Antibody Fv variants against a Streptomyces SPOR domain-containing protein

The target was a SPOR domain-containing protein from Streptomyces: MSTLTAQMSSDGGPWRLYVVLYGESEWPTARFASGPVPTGADRREALAALGYEVVPGAEWAWIEDSQKPDDDSTPVVLIAAVDVREQEEVTA

The starting Fv, numbered sequentially along each chain, was: VH: QVQLVQSGAEVKKPGASVKVSCKASGYDISKHKLNWVRQAPGQGLEWMGEILPSIGSAYYDEKFQGRVTMTRDTSISTAYMELSRLRSDDTAVYYCARVVYRKSERSIYWGQGTTVTVSS VL: DIQMTQSPSFLSASVGDRVTITCRASQSVGTALAWYQQKPEKAPKRLIYKASTLESGVPSRFSGSGSGTEFTLTISSLQPEDFATYYCQQSNSDSPTFGQGTKLEIK

Computed backbone of the complex, before any changes:
Amino acid sequence: MSTLTAQMSSDGGPWRLYVVLYGESEWPTARFASGPVPTGADRREALAALGYEVVPGAEWAWIEDSQKPDDDSTPVVLIAAVDVREQEEVTA
Amino acid sequence: QVQLVQSGAEVKKPGASVKVSCKASGYDISKHKLNWVRQAPGQGLEWMGEILPSIGSAYYDEKFQGRVTMTRDTSISTAYMELSRLRSDDTAVYYCARVVYRKSERSIYWGQGTTVTVSS
Amino acid sequence: DIQMTQSPSFLSASVGDRVTITCRASQSVGTALAWYQQKPEKAPKRLIYKASTLESGVPSRFSGSGSGTEFTLTISSLQPEDFATYYCQQSNSDSPTFGQGTKLEIK
């Protein structure tokens, strides 16, 4: 039921990981320091910091797009995506 | 209940460093992004950066890049913000804050603030 | 950075007045705009997010409107407890920014 999509992308600066919330103008977002592509473990921990987890069995898929949609002369954008769900809040 | 309790007020001289702590209770600090915000006397709020405590990755506003370090010690549920090479215009109240992004709850939990005074 | 400019910077009004505070962004922020209330020596409290959505527990006399570059916070009938400083905040960019604030004093 509560399956959502998380995406990770960069526009030449730091990588951003965000959870798409349809109908919302502001989405949960985690930002990484400039550097290499965040590892799978880094992405899981960032999702946890936003209150989400990768759906069991789901895997990250990489998508190529153009910086301007429908204009393939613009720079290539790489986007990673995965199915996620809300974590149960765990109190100490 | 969620609480963020910050360290006490500090008086510093220009050129020194300050390290403000933010102790979390009522939740697992490693599971939530944490923000740092400051407010100079009579001025507006200023976002400084964020940390992902589980991995220690921090992202800083350009204004503070090179002077700020955000860290954590998850074993004592505590996050830290350290600001170096202090100057008088760093005098402010410093806050840690946790934003909740859940569909069932959209809220912000604030620390009580830590006053840092930089004077010669 | 996206600059947020509030007007007025200072406002004095009586209980029962309708009060309007304006926030302008240097470039479009869509509806990624929040309003905060801050009382002396307290942490800020978010009143409105997504330009017009009221936080749970916030009195209905508060309302927000606008999109793009111009936004308004309205208090329809000012109460004594509304004495505070009000800030807008954009969250459309990687570095969220706040307006300089509007100090509201109750006569």
């Amino acid at each position: 039921m509560s399956t959502l999509t998380a995406q990770m992308s960069s526009d030449g600066g730091p990588w951003r990981l965000y959870v798409v919330l349809y109908g919302e103008s502001e989405w949960p977002t985690a930002r990484f320091a400039s550097g290499p592509v965040p590892t799978g473990a880094d992405r899981r921990e960032a999702l946890a910091a936003l209150g989400y987890e990768v759906v069991p069995g789901a895997e990250w898929a990489w998508i190529e797009d153009s910086q301007k949609p429908d204009d393939d002369s613009t720079p290539v954008v790489l986007i990673a995506a995965v199915d996620v769900r809300e974590q149960e809040e765990v109190t100490a | 209940q969620v609480q963020l309790v910050q360290s006490g007020a500090e008086v510093k001289k220009p050129g020194a460093s300050v390290k403000v702590s933010c102790k979390a209770s009522g939740y697992d600090i490693s599971k939530h992004k944490l923000n740092w915000v400051r407010q100079a006397p009579g001025q507006g709020l200023e976002w400084m950066g964020e940390i992902l405590p589980s991995i220690g990755s921090a992202y800083y506003d350009e204004k503070f890049q090179g002077r700020v370090t955000m860290t954590r010690d998850t074993s004592i549920s505590t996050a830290y913000m350290e600001l170096s090479r202090l100057r008088s215009d760093d005098t402010a109240v410093y806050y840690c804050a946790r934003v909740v992004y859940r569909k069932s709850e959209r809220s912000i939990y604030w620390g009580q603030g830590t006053t840092v005074t930089v004077s010669s | 950075d996206i600059q947020m400019t509030q007007s007025p910077s200072f406002l004095s009004a009586s209980v029962g007045d309708r009060v309007t505070i304006t926030c302008r962004a240097s470039q479009s922020v869509g509806t990624a705009l929040a309003w905060y209330q801050q009382k002396p020596e307290k942490a800020p409290k978010r009143l409105i997010y997504k330009a017009s959505t009221l936080e749970s527990g916030v009195p209905s006399r508060f309302s927000g409107s606008g999109s793009g570059t111009e936004f308004t916070l309205t208090i329809s009938s000012l109460q004594p407890e509304d004495f505070a400083t009000y800030y807008c905040q954009q969250s459309n960019s990687d570095s969220p920014t706040f307006g300089q604030g509007t100090k509201l004093e109750i006569k």

All structures and binding outcomes here were predictions, with no experimental measurements behind them.

Mutant 1 was R to H at VH position 102, in CDR-H3. The arginine formed salt bridges with target E86 and E89 and a hydrogen bond to the Q87 backbone. The swap rendered the modelled binder less sticky toward the target, so the starting design stayed as the current lead. The histidine could not be placed reliably. In this setting, a shorter, mostly neutral side chain probably served the acidic patch less well.

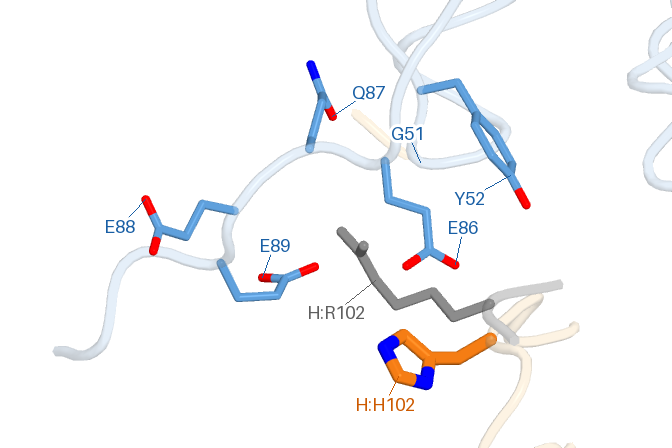
R to H at VH position 102, with the old side chain gray, the new one orange, and target G51, Y52 and E86 through E89 blue. Here and below, any dashes link polar atoms that lie close in one sampled model; the text follows the consensus of the predictions, so the two can differ.

Mutant 2 was S to T at VL position 91, in CDR-L3, where the serine hydrogen-bonded to target E26 and rested against it. Predicted binding moved neither up nor down, and serine stayed. Threonine kept the hydrogen bond, suggesting that either hydroxyl would serve.

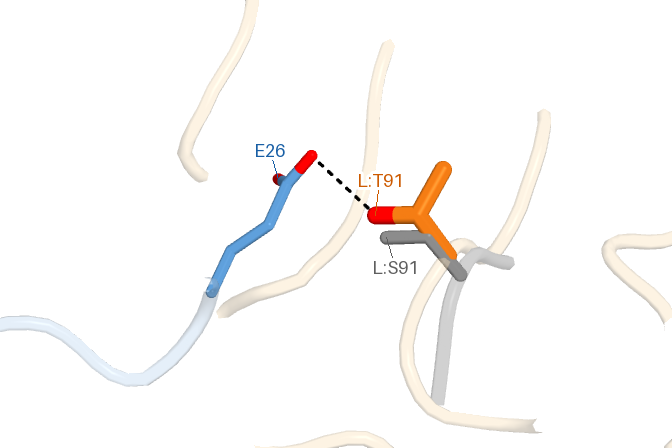
S to T at VL position 91, with target E26.

Mutant 3 was K to I at VH position 31, in CDR-H1. The lysine only grazed target A48, A49 and L50. The prediction: likely a poorer binder than the current lead. Isoleucine had no well-defined placement, and the contacts did not explain the loss.

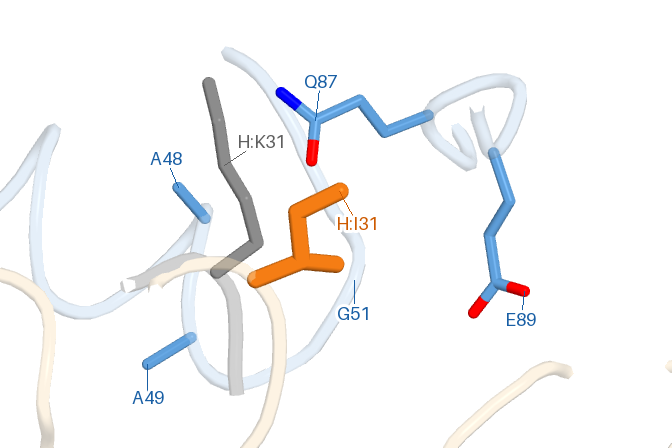
K to I at VH position 31, with target A48, A49, G51, Q87 and E89.

Mutant 4 was S to W at VH position 104, in CDR-H3, where the serine just brushed target E86. This variant was dropped, as it was computed to bind worse. The tryptophan's position was uncertain, but the loop may have lacked room for so large a ring.

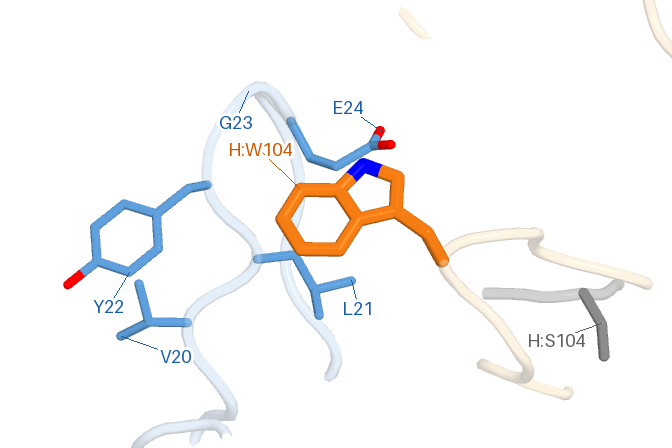
S to W at VH position 104, laid onto the earlier design's pose, with target V20 through E24.

Mutant 5 was S to G at VH position 54, in CDR-H2. The serine lay against target E45 and hydrogen-bonded to it. The computed verdict was neutral, and the swap was not kept. Glycine made no lasting contact with the target, so that hydrogen bond was apparently worth little.

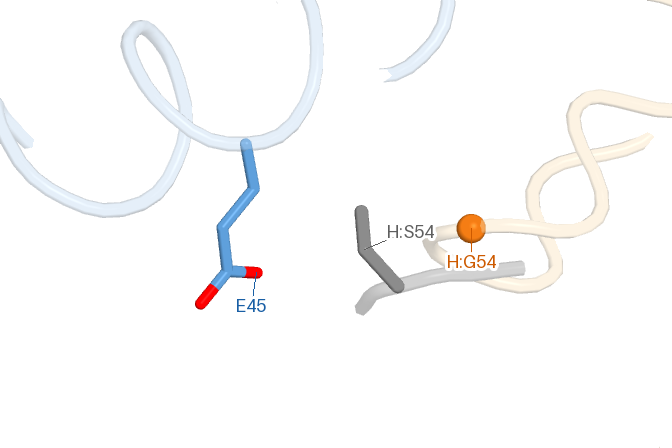
S to G at VH position 54, with target E45.

Mutant 6 was R to S at VH position 102, replacing the arginine that engaged target E86, Q87 and E89. The swap was predicted to be detrimental to binding. Serine could not be located with confidence. As with histidine, the loss of reach and charge was a plausible cause in this version of the loop.

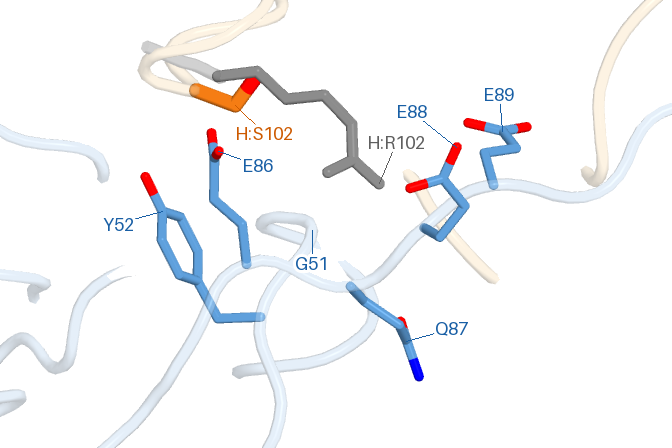
R to S at VH position 102, with target G51, Y52 and E86 through E89.

Mutant 7 was S to Y at VH position 104, the serine in marginal contact with target E86. The swap left the binder less sticky in the model. Tyrosine, like tryptophan, had no reliable placement, which again suggested that bulk was unwelcome here.

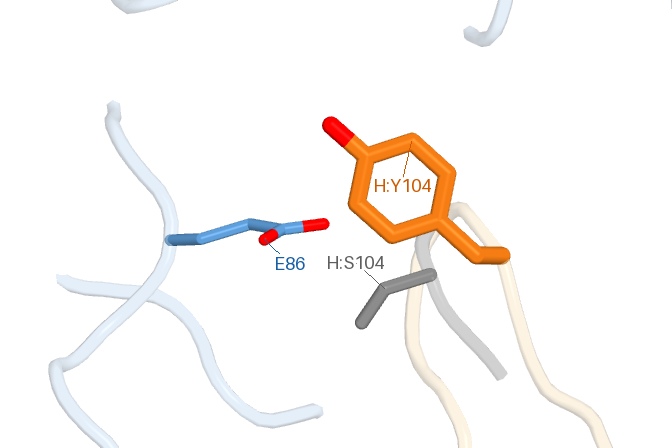
S to Y at VH position 104, with target E86.

Mutant 8 was K to I at VH position 33, in CDR-H1. The lysine hydrogen-bonded to the backbone of target T29, shared a main-chain hydrogen bond with A49, and sat near the positive charge of R31. Per the model, binding moved upward, and this became the current lead. Isoleucine packed against target A30, while VL A32 gained contact with target E26. Replacing a repulsive charge with nonpolar packing probably outweighed the lost hydrogen bonds.

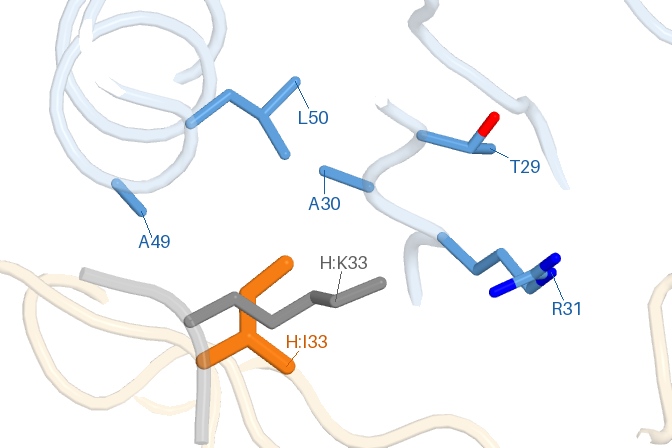
K to I at VH position 33, with target T29, A30, R31, A49 and L50.

Mutant 9 was E to Y at VH position 50, in CDR-H2. The glutamate held target R31 through a salt bridge, packing and a hydrogen bond to its backbone. The prediction: likely a far poorer binder than the current lead. No dependable pose emerged for tyrosine. The swap presumably deprived R31 of a countercharge while crowding it with a ring.

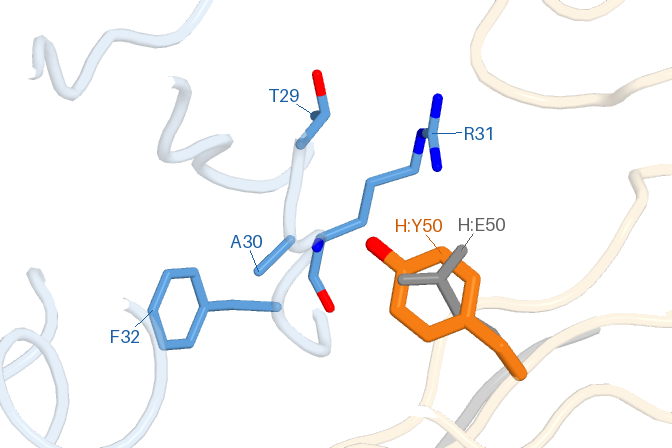
E to Y at VH position 50, laid onto the earlier design's pose, with target T29 through F32.

Mutant 10 was S to H at VH position 54, whose hydroxyl bonded to target E45. This variant was dropped for weaker predicted binding. Histidine still touched E45 but made no hydrogen bond. Since glycine had lost the same bond without penalty, the ring's size was the likelier problem.

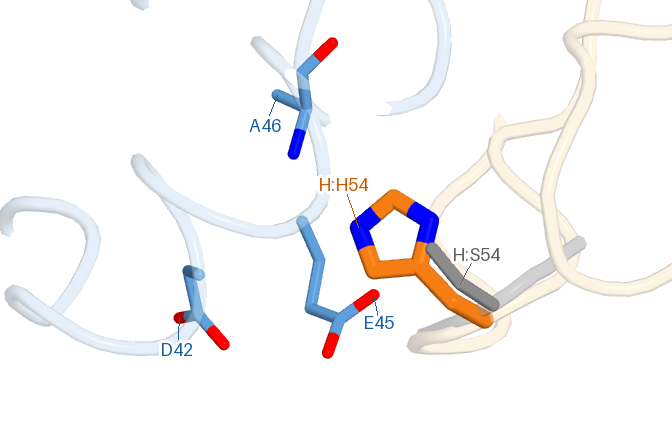
S to H at VH position 54, with target D42, E45 and A46.

Mutant 11 was S to G at VH position 104. In the current lead, this serine had no consistent contact with the target. The computed verdict was strongly favorable, and the swap was carried forward alongside VH I33. Glycine lightly touched target L21, P28 and Y52, and the contacts around it shifted. VH R102 and R106 gained salt bridges to target E89 and E26, respectively, while hydrogen bonds from VH R102 to target Q87 and from VH K103 to target E86 disappeared. Glycine has no side chain and allows unusual backbone angles, so it may have let CDR-H3 settle more comfortably. That reading also fitted the results with tryptophan and tyrosine.

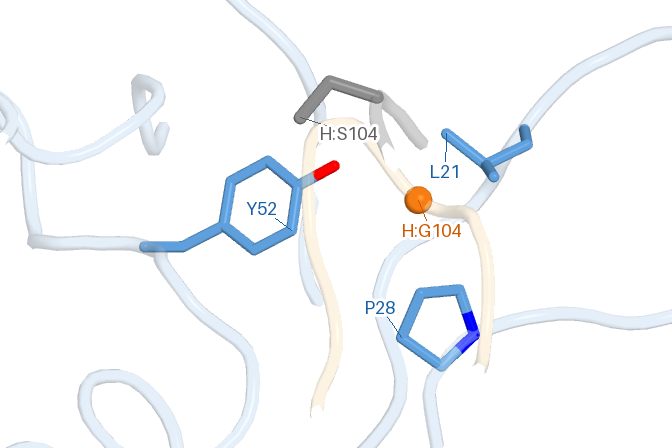
S to G at VH position 104, with the old binder laid onto the new pose beside target L21, P28 and Y52.

Mutant 12 was R to K at VH position 106, in CDR-H3, where the arginine paired with target E26. The swap was predicted to benefit binding and joined the current lead. Lysine made the same salt bridge, so the contacts did not account for the gain, although its smaller charged tip may have fitted more easily.

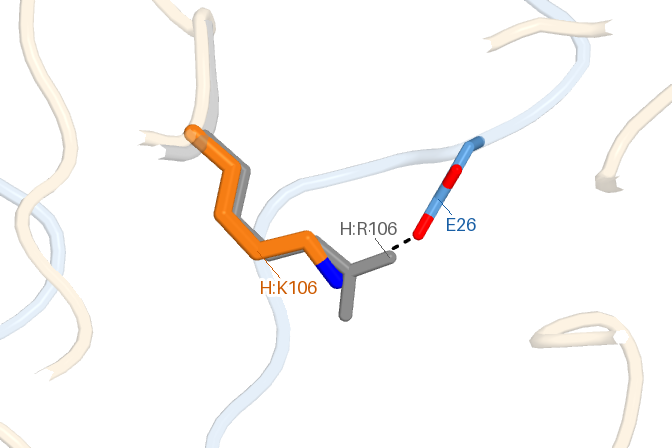
R to K at VH position 106, with target E26.

Mutant 13 was I to N at VH position 55, in CDR-H2. The isoleucine nestled against target F32, D42 and E45. The swap made the modelled binder much less sticky. Asparagine hydrogen-bonded to D42 but gave up the packing, and VH S57 lost its bond to the backbone of target A33. A polar amide was probably a poor substitute for hydrophobic cover over F32.

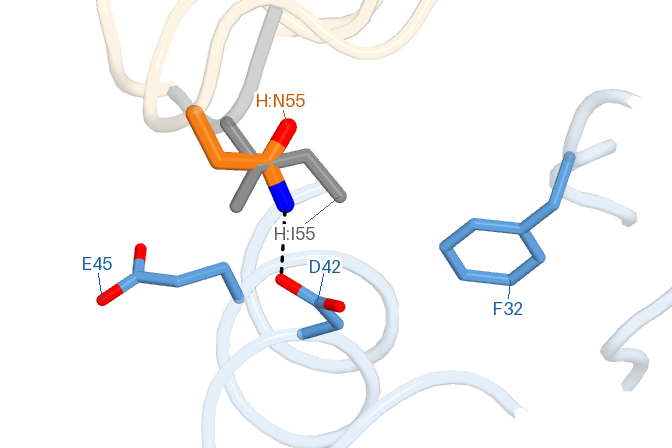
I to N at VH position 55, with target F32, D42 and E45.

Mutant 14 was S to F at VH position 57, the CDR-H2 serine that hydrogen-bonded to the backbone of target A33. Predicted binding moved downward from the current lead. Phenylalanine leaned on target F32 and D42, but this new packing apparently did not repay the lost bond.

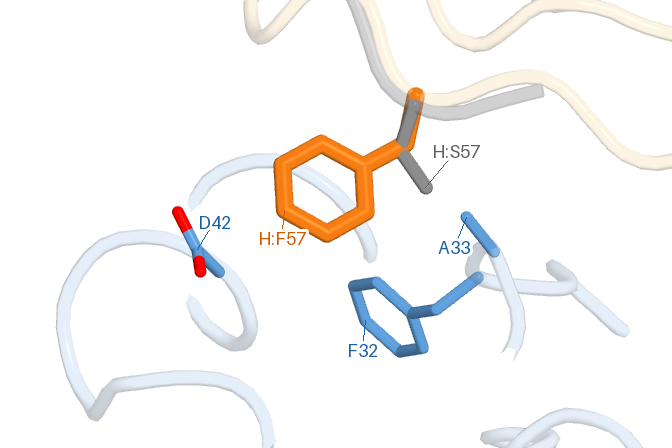
S to F at VH position 57, with target F32, A33 and D42.

Mutant 15 was Y to R at VH position 59, in CDR-H2, where the tyrosine lay against target P14 and R31. The model's call: likely a much poorer binder than the current lead. The new arginine touched R31, bringing like charges together, and VH E50 lost its salt bridge and other contacts with that residue. Repulsion seemed to have disrupted the neighboring charge pair.

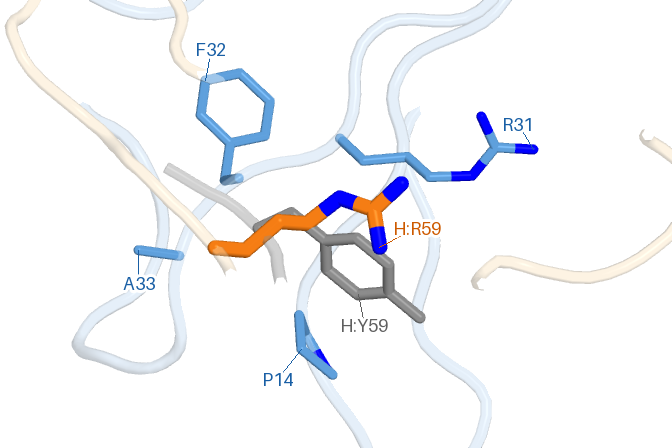
Y to R at VH position 59, with target P14, R31, F32 and A33.

Mutant 16 was Y to L at VH position 59, replacing the same ring over target P14 and R31. This variant was dropped, being expected to bind worse. Leucine reached P14, R31, F32 and A33, yet VH E50 lost its packing and hydrogen bond with R31. The flat aromatic ring may have held R31 in place better than a branched side chain could.

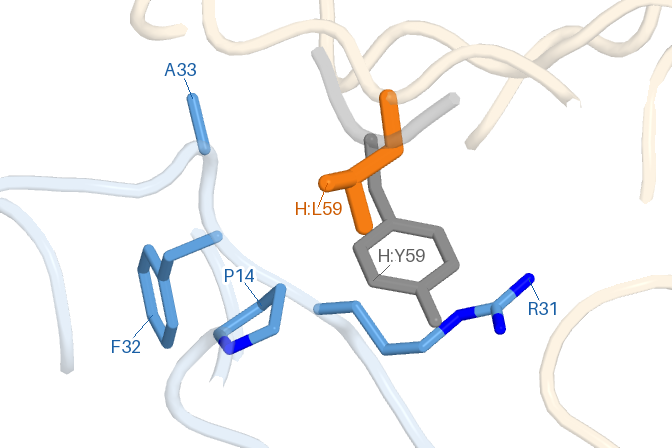
Y to L at VH position 59, with target P14, R31, F32 and A33.

Mutant 17 was K to L at VH position 106, where the lysine formed a salt bridge with target E26. The computed verdict was strongly unfavorable. Leucine found no stable partner on the target, and VL D94 lost its packing against target R31. Both arginine and lysine had paired with E26, so positive charge was probably the main requirement.

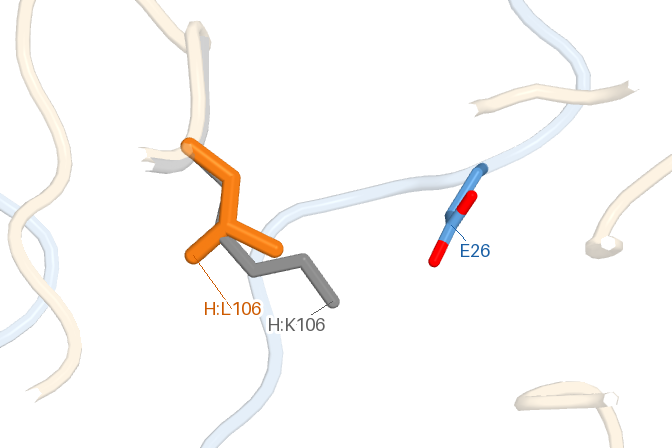
K to L at VH position 106, with target E26.

Mutant 18 was R to H at VH position 102, this time in the current lead, where the arginine paired with target E89. The swap was predicted to be neutral for binding, and arginine stayed. Histidine made no persistent target contact. The same swap had hurt the starting design, where arginine also engaged target E86 and Q87, so the interface had perhaps come to depend less on this position.

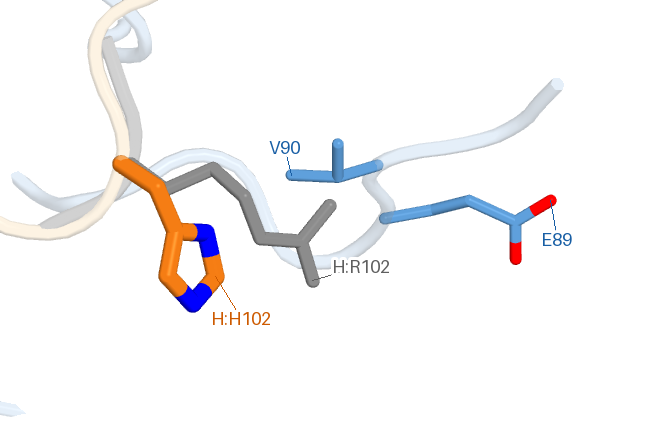
R to H at VH position 102, with target E89 and V90.

The best design overall was mutant 12, carrying K to I at position 33, S to G at position 104 and R to K at position 106, all in VH. It was predicted to bind far better than the start, with a confidently modelled interface. Its sequence was: VH: QVQLVQSGAEVKKPGASVKVSCKASGYDISKHILNWVRQAPGQGLEWMGEILPSIGSAYYDEKFQGRVTMTRDTSISTAYMELSRLRSDDTAVYYCARVVYRKGEKSIYWGQGTTVTVSS VL: DIQMTQSPSFLSASVGDRVTITCRASQSVGTALAWYQQKPEKAPKRLIYKASTLESGVPSRFSGSGSGTEFTLTISSLQPEDFATYYCQQSNSDSPTFGQGTKLEIK

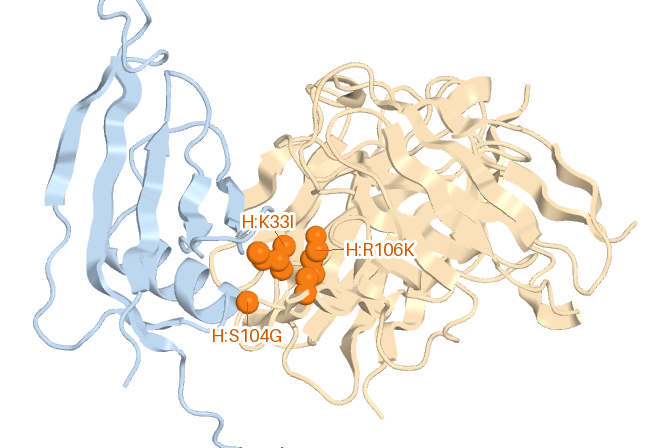
The whole final complex, with the target pale blue, the binder pale orange and the side chains that differ from the start as orange spheres.

Taken together, the predictions favored a binder that surrounded target R31 with an acid at VH 50, an aromatic ring at VH 59 and a nonpolar side chain at VH 33. Nearby, they favored a hydrophobic residue at VH 55 over target F32 and a small hydrogen-bonding one at VH 57. In CDR-H3, they preferred glycine at VH 104 and a positive charge at VH 106 facing target E26, with lysine ahead of arginine. VH L52 and Y101 added packing, and VL T31, K50 and D94 made polar contacts with target S25, E24 and R31, respectively, though none of these was varied.

There was some latitude: VH 54 accepted glycine, VL 91 accepted threonine, and VH 102 accepted histidine in the final design, though not in the starting one. The predictions argued against positive charge beside target R31, bulky rings at VH 50, 54, 57 or 104, a polar replacement at VH 55, isoleucine at VH 31, and loss of the charge at VH 106.